Design review of a minibinder against a Spirochaetota anti-sigma factor antagonist

The target is an anti-sigma factor antagonist from a Spirochaetota bacterium, possibly a single domain of the full protein. The binder is a 70-residue minibinder. All structures and binding outcomes here come from a model, and none has been measured.

Target sequence: MNIKHEIKDRVLIISIEGELISPQALDTDKHIIALIEKEKKERVIIDLTKVDFIDSTGLGILVTIRLYCKKNKILFATVGVNEKIKRTFTVTEMTSFLNIHDTIDKLL

Starting binder sequence: SNASAGEIRETKRQIRRSKRRVRELSREVDREVRQGKHPGKGELSPVERAFVREAMKLLRLYVKLDRLQQ

Folding the sequences together gives this model.
């Protein structure tokens, strides 16, 4: 699992590649939150285009990052989810909370 | 699978209960945000931690239900 980021204007884009699952994903929320705090951007986008699968740990990580952004008034969106991950968000009622969009273009 | 109809019914009941708790916890998180929780590095509030745990539990329950219905 790899994590990259880039900055476009007032937006921090965080791209995850691989599987967002236990145990390899442990502490990913802490690392991403530290990055968000360091860069101090108005908007954070989590790009899941290259994420094949998430488990309950992966879901908890995304929800934790979203909660951090919400209480700190940072705009948050998730892009690039495949159909399996989209179904995971639907059955757990997290689709609206994670602010899912098909592409990043609508958010820049 | 030799899963009993009772175990499937119990799991479906747990899913319904967990969905209700997810919705309730989401509203409680919204209330905390509106009340101006201090922003920063602080740990998640008890309500926020419960919300994360319930979302994770709900996914595990759906995985369990799928396994029981194979």
């Amino acid at each position: 699992m790899n994590i990259k980021h880039e900055i476009k204007d007032r937006v921090l884009i965080i791209s995850i590649e691989g599987e967002l699952i236990s145990p390899q994903a442990l502490d990913t929320d802490k690392h991403i939150i530290a990055l968000i705090e360091k860069e101090k951007k108005e908007r954070v986008i989590i790009d899941l285009t290259k994420v094949d699968f998430i488990d309950s740990t992966g879901l908890g990580i995304l929800v934790t990052i979203r909660l951090y952004c919400k209480k700190n008034k940072i705009l948050f969106a998730t892009v690039g989810v495949n159909e399996k991950i989209k179904r995971t968000f639907t059955v757990t009622e997290m689709t609206s909370f994670l602010n899912i969009h098909d592409t990043i273009d609508k958010l820049l | 699978s030799n899963a009993s109809a009772g175990e499937i019914r119990e799991t479906k009941r747990q899913i319904r209960r967990s969905k209700r708790r997810v919705r309730e916890l989401s509203r409680e998180v919204d209330r905390e945000v509106r009340q101006g929780k201090h922003p920063g590095k602080g740990e998640l509030s008890p309500v926020e931690r419960a919300f994360v745990r319930e979302a994770m539990k709900l996914l595990r329950l759906y995985v369990k239900l799928d396994r029981l219905q194979q």

The site is a largely helical face of the target, formed by the stretches from Asp55 to Lys71 and from Arg87 to Phe97. Its nonpolar residues include Leu59, Val63, Leu67, Met94 and Phe97, and its charged ones include Lys70, Lys71 and Glu93. The binder meets it with two helices and the loop between them. Each candidate is built on the reference, the best design so far, which is initially the starting binder.

The first candidate puts leucine in place of Ala55 and alanine in place of Met56, both on the binder's second helix. Predicted engagement is far weaker than the reference's. Ala55 only grazes the target's Leu59, Thr92 and Met94, whereas leucine rests against Val63 and Met94. Alanine at 56 gives up most of the methionine's contact with the target's Ser56 and Gly60. Crowding at 55 or lost coverage at 56 could be responsible, and neither edit is kept.

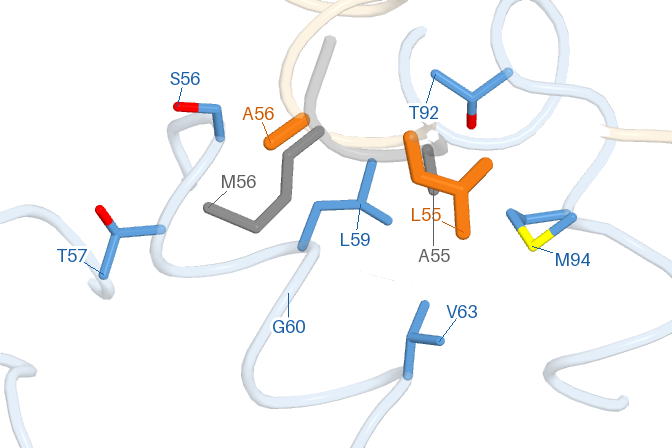
Leucine at 55 and alanine at 56 near the target's Ser56, Gly60, Val63 and Met94, with old side chains gray, new ones orange and target residues blue. Here and below, any dashes link polar atoms that lie close in one sampled model; only those that persist from model to model count as bonds in the text.

Next come tyrosine in place of Lys19 and glutamine in place of Asp30, on the first helix. This form is computed to perform far worse than the reference. The model cannot place it reliably, so its contacts are unknown. In the reference, Lys19 lies against the target's Glu93 and Asp30 forms a salt bridge with Lys70. Both edits remove a complementary charge, though their effects cannot be separated.

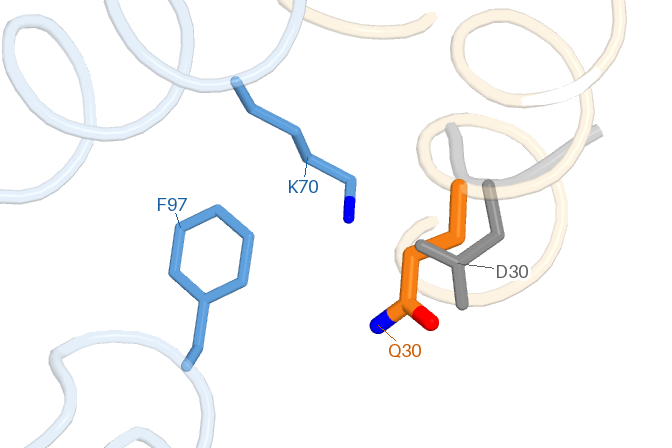
Glutamine at 30, overlaid on the reference pose, with the target's Lys70 and Phe97.

With isoleucine in place of the binder's Leu59, on the second helix, predicted affinity falls sharply. Isoleucine still meets the target's Ser56, Leu59, Thr88 and Thr92 but no longer reaches Asp55. The binder's Arg60 also loses contact with Ser56, and its Arg23 no longer nestles against Glu93. The two side chains are isomers, so shape is the likely issue: isoleucine branches next to the backbone and may sit less comfortably here.

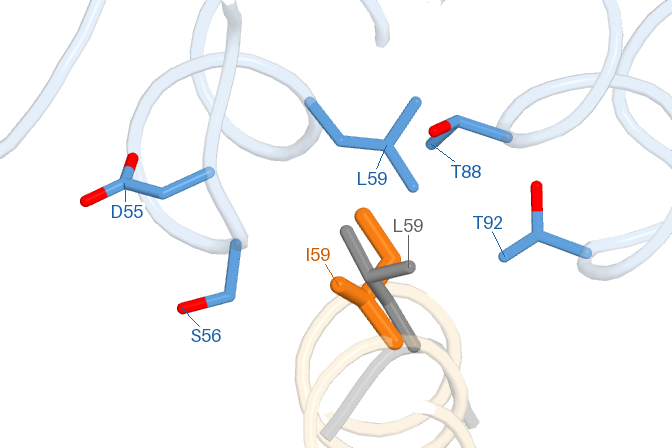
Isoleucine at binder position 59 among the target's Asp55, Ser56, Leu59, Thr88 and Thr92.

Aspartate in place of Val33, on the first helix, roughly matches the reference in the predictions. It keeps the valine's contact with the target's Lys70 and adds a salt bridge to it, while the binder's Val29 loses touch with Leu67 and Lys70. An exposed ion pair may gain little once the cost of shedding water is paid. The reference stands.

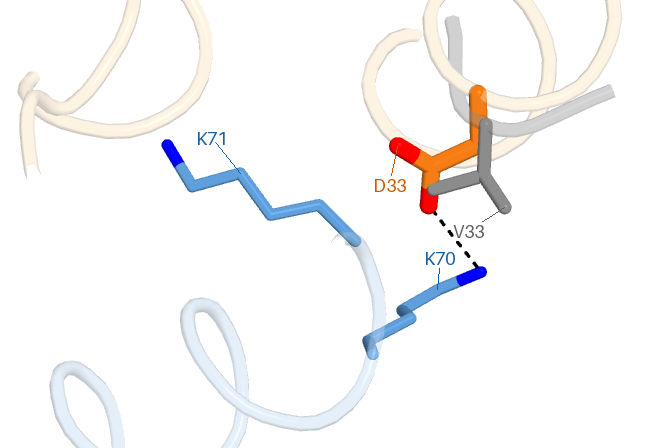
Aspartate at 33 beside the target's Lys70 and Lys71.

The binder bearing alanine in place of Leu44, in the connecting loop, is expected to engage much less tightly. Leucine lies against the target's Leu67, while alanine merely brushes Lys71. The binder's Lys41 also ends up near the like-charged Lys40 of the target. The leucine probably supplies nonpolar contact and helps position the loop.

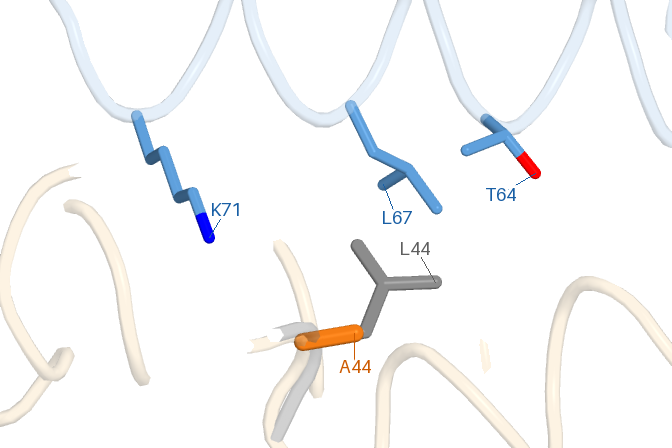
Alanine at 44 with the target's Thr64, Leu67 and Lys71.

After proline in place of Lys37 and phenylalanine in place of Leu58, modelled affinity is reduced. Loop position 37 has no lasting contact with the target in either form. On the second helix, phenylalanine meets the target's Thr92 just as leucine does, so its bulk finds no new partner. Proline may constrain the loop unhelpfully, but the contacts do not settle the cause, and both edits are dropped.

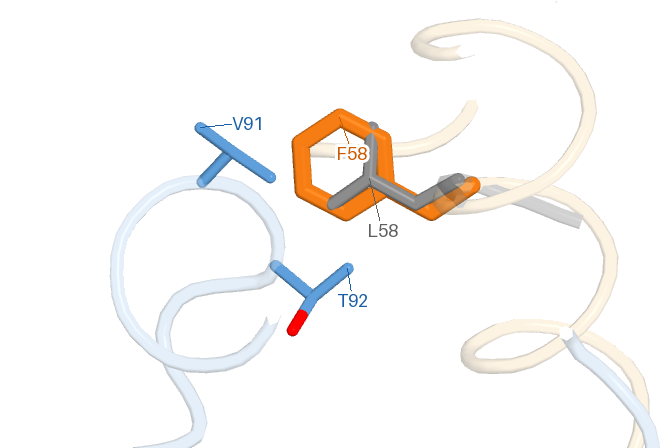
Phenylalanine at 58 next to the target's Val91 and Thr92.

Asparagine in place of Phe51, on the second helix, greatly weakens predicted engagement, and the model finds no dependable binding pose. In the reference, the ring sits among the target's Val63, Leu67, Met94 and Phe97. A small polar amide can neither fill that space nor match its oily character, which suggests that Phe51 is a main anchor.

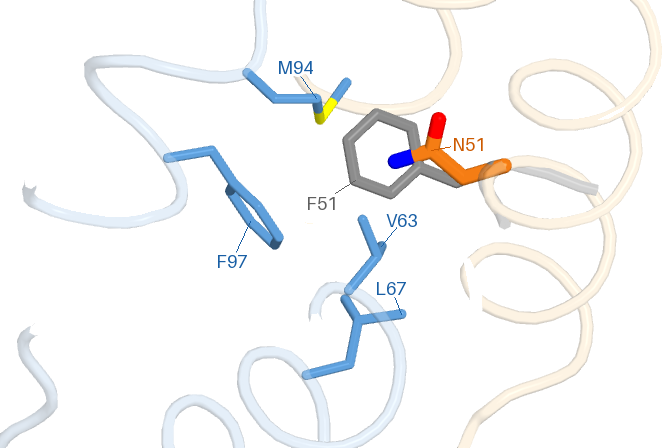
Asparagine at 51, overlaid on the reference pose, with the target's Val63, Leu67, Met94 and Phe97.

With isoleucine in place of Val33, the candidate is computed to perform better than the reference. Valine meets the target's Lys70, and the longer isoleucine extends to Lys71 as well. The binder's Glu48 also settles against Lys71, although Lys19 and Val29 lose contacts. Lysine has a long hydrocarbon stem, and covering more of it seems to be worth more here than aspartate's pairing with its charged tip. This candidate becomes the reference.

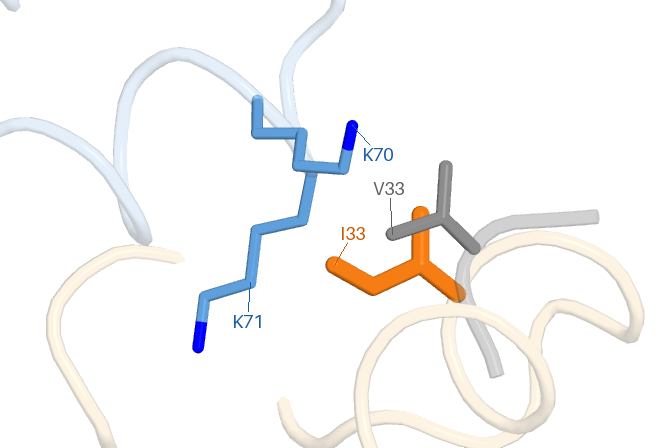
Isoleucine at 33 beside the target's Lys70 and Lys71.

Threonine in place of Ser4 leaves predicted affinity essentially unaltered. The position lies in the binder's N-terminal loop, and neither residue holds a contact with the target. The binder's Leu44 picks up contact with Leu67, to no evident benefit, and the edit is not kept.

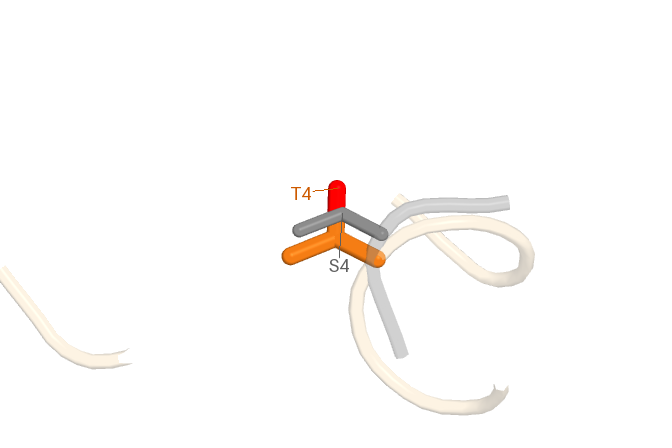
Threonine at 4, with no target residue close enough to be drawn.

The candidate with leucine in place of Ser26 and glutamate in place of Gly40 outperforms the reference in the model. On the first helix, Ser26 has no stable partner, whereas leucine reaches the target's Phe97, part of the nonpolar patch around the binder's Phe51. In the loop, Gly40 skims the target's Lys71 and glutamate makes no persistent contact. The binder's Lys19 also returns to Glu93. The added nonpolar contact is a plausible explanation, but neither edit is tested alone. Both enter the reference.

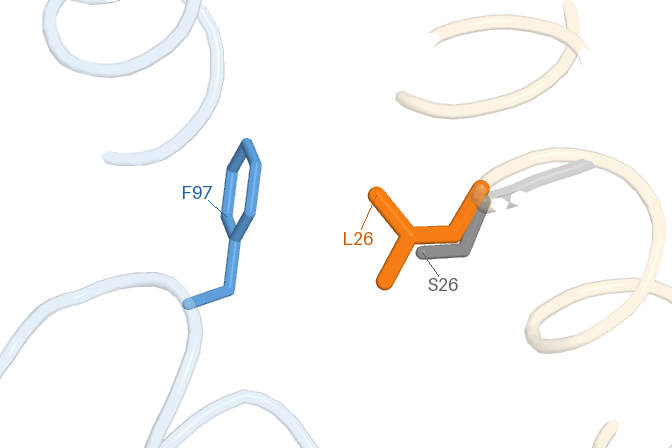
Leucine at 26 with the target's Phe97.

The binder bearing tyrosine in place of His38 and asparagine in place of Val52 is predicted to engage far less tightly. In the loop, tyrosine makes fuller contact with the target's Lys71 than histidine does. On the second helix, Val52 rests on the target's Gly60, while asparagine touches Gly60 and Val63 and hydrogen-bonds to the Gly60 backbone and Thr64. The binder's Leu44 loses Thr64. The new bonds may not repay the burial of a polar group, though tyrosine could also contribute to the loss.

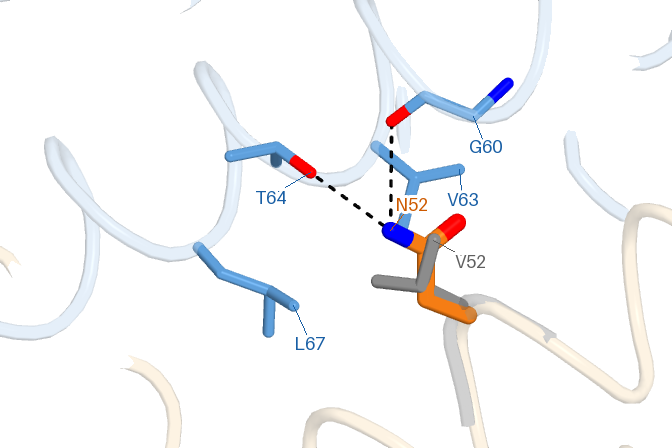
Asparagine at 52 with the target's Gly60, Val63, Thr64 and Leu67.

After valine in place of both Arg60 and Tyr62, on the second helix, expected affinity is about the same. Valine at 60 keeps only a trace of the arginine's contact with the target's Ser56, and valine at 62 still meets Val91. Neither large side chain appears essential, but the reference is retained.

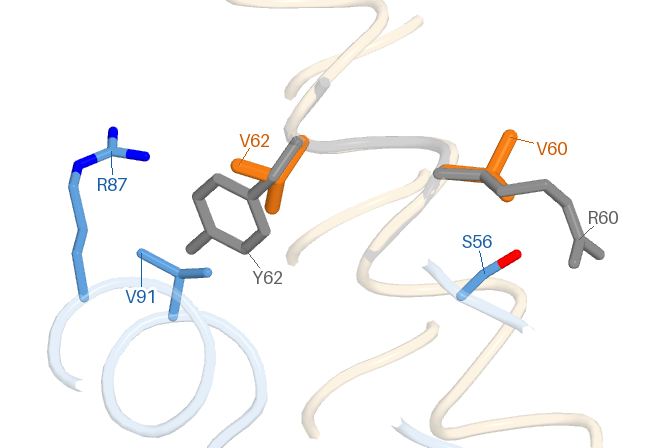
Valines at 60 and 62 with the target's Ser56, Arg87 and Val91.

Valine in place of Ala55, together with asparagine in place of Tyr62, improves predicted engagement. Valine turns the alanine's glancing contacts with the target's Leu59 and Met94 into close ones, while asparagine preserves the contact with Val91. Valine may fill a small hollow, but the gain belongs to the pair. Likewise, the earlier loss with leucine at 55 came with a second edit and does not prove a size limit. Both edits are carried into the reference.

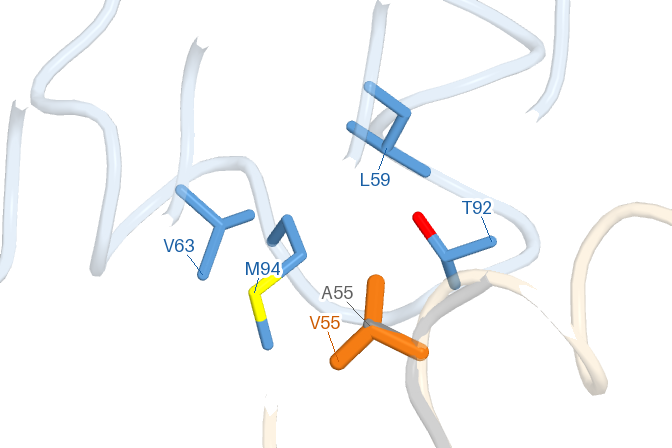
Valine at 55 with the target's Leu59, Val63, Thr92 and Met94.

With threonine in place of Lys19 and leucine in place of Glu48, the candidate performs far worse in the model, which yields no trustworthy pose. In the reference, Lys19 touches the target's Glu93. Glu48, on the second helix, lies against Leu67 and Lys71 and forms a salt bridge with the latter. Leucine cannot make that bridge, a possible cause that this pair does not isolate.

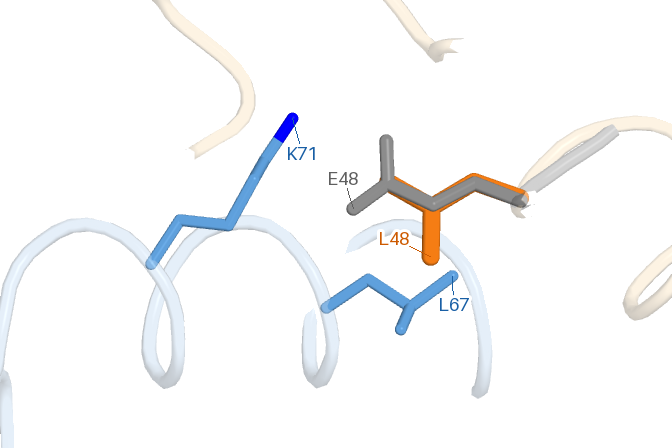
Leucine at 48, overlaid on the reference pose, with the target's Leu67 and Lys71.

Methionine in place of Val52 and aspartate in place of Met56 lower predicted affinity. Methionine at 52 reaches the target's Val63 as well as Gly60. Aspartate trades the old side chain's coverage of Ser56 and Gly60 for a hydrogen bond to Ser56. The binder's Leu44, Phe51 and Leu59 each lose some contact, while Leu58 gains Val91. The pair may shift the helix enough to loosen its anchors, and it is not kept.

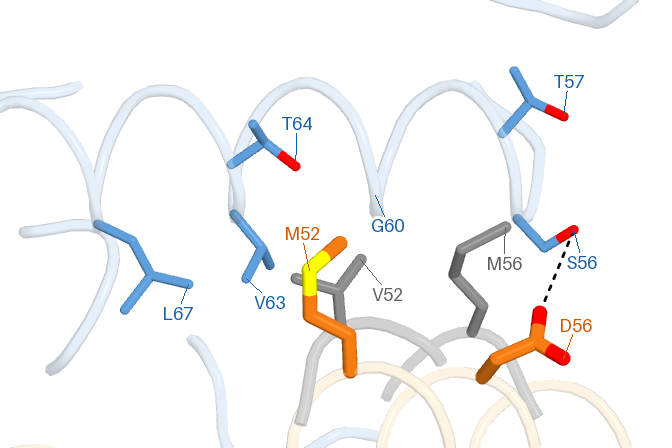
Methionine at 52 and aspartate at 56 with the target's Ser56, Gly60, Val63 and Thr64.

Glutamate in place of Lys19 is computed to be about level with the reference, which stays. The edit replaces the lysine's contact with the target's Glu93 with a nearby like charge. Tolerance of this reversal suggests that the charge at 19 matters little. It also casts more suspicion on the edits at Asp30 and Glu48 in the earlier pairs.

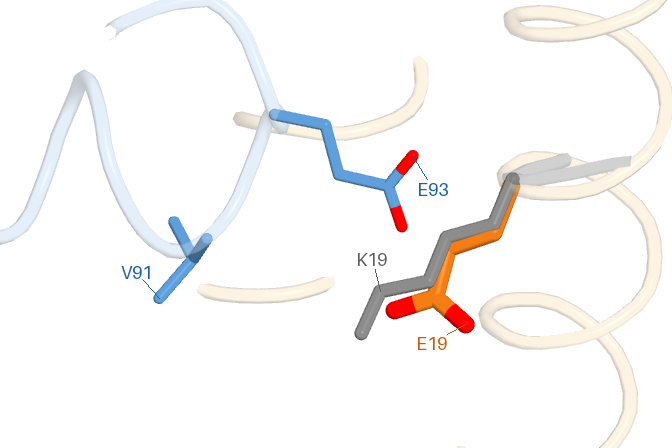
Glutamate at 19 near the target's Val91 and Glu93.

The binder bearing tryptophan in place of Lys19 is expected to engage less tightly than the reference. Tryptophan lies against the target's Glu93 and hydrogen-bonds to it, but the binder's Arg23 loses its salt bridge to that residue. Since glutamate at 19 is tolerated, the likely problem is a bulky ring displacing a useful neighbouring interaction.

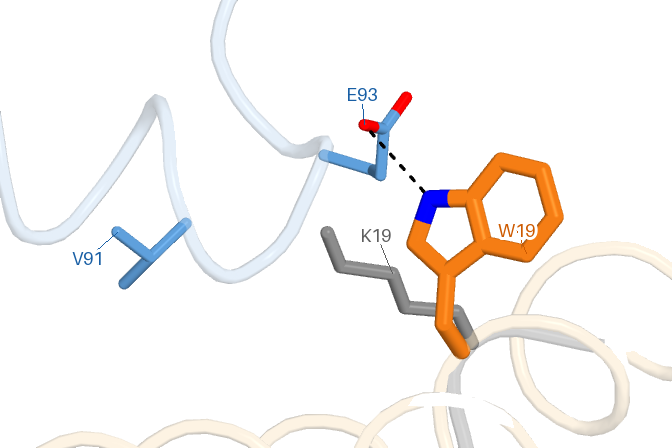
Tryptophan at 19 near the target's Val91 and Glu93.

The best design overall carries Leu26, Ile33, Glu40, Val55 and Asn62. It is predicted to bind far better than the starting binder, with a confidently modelled interface.

Final binder sequence: SNASAGEIRETKRQIRRSKRRVRELLREVDREIRQGKHPEKGELSPVERAFVREVMKLLRLNVKLDRLQQ

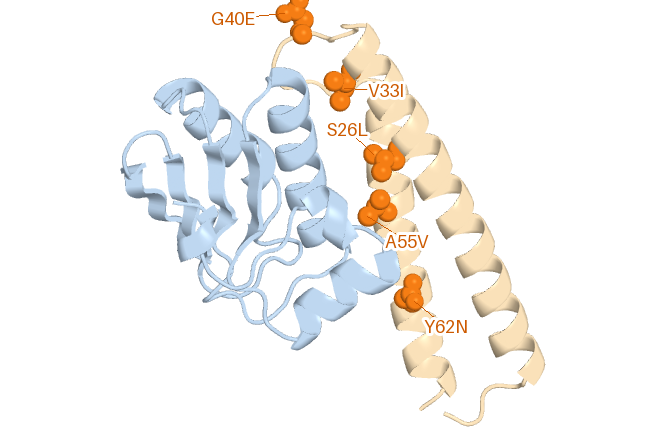
The final complex, with the target pale blue, the binder pale orange and side chains that differ from the start as orange spheres.

The predictions favor a closely fitted nonpolar core. The clearest evidence supports the binder's Phe51 against the target's Val63, Leu67, Met94 and Phe97, leucine at 59 against Ser56, Leu59, Thr88 and Thr92, and leucine at 44 near Thr64 and Leu67. Isoleucine at 33 is favored across the target's Lys70 and Lys71. Paired edits lend more tentative support to leucine at 26 against Phe97, valine at 55 against Leu59 and Met94, and keeping Val52 and Met56 over Gly60.

Around that core, the favored design keeps salt bridges from the binder's Arg23, Asp30, Glu48 and Asp66 to the target's Glu93, Lys70, Lys71 and Arg87 respectively, though none is tested alone. Binder positions 4, 60 and 62 appear permissive, and 19 accepts either charge. The predictions argue against small replacements at 44 or 51, isoleucine at 59, a bulky ring at 19 and, less certainly, giving up nonpolar contact at 52 or 56 for hydrogen bonds.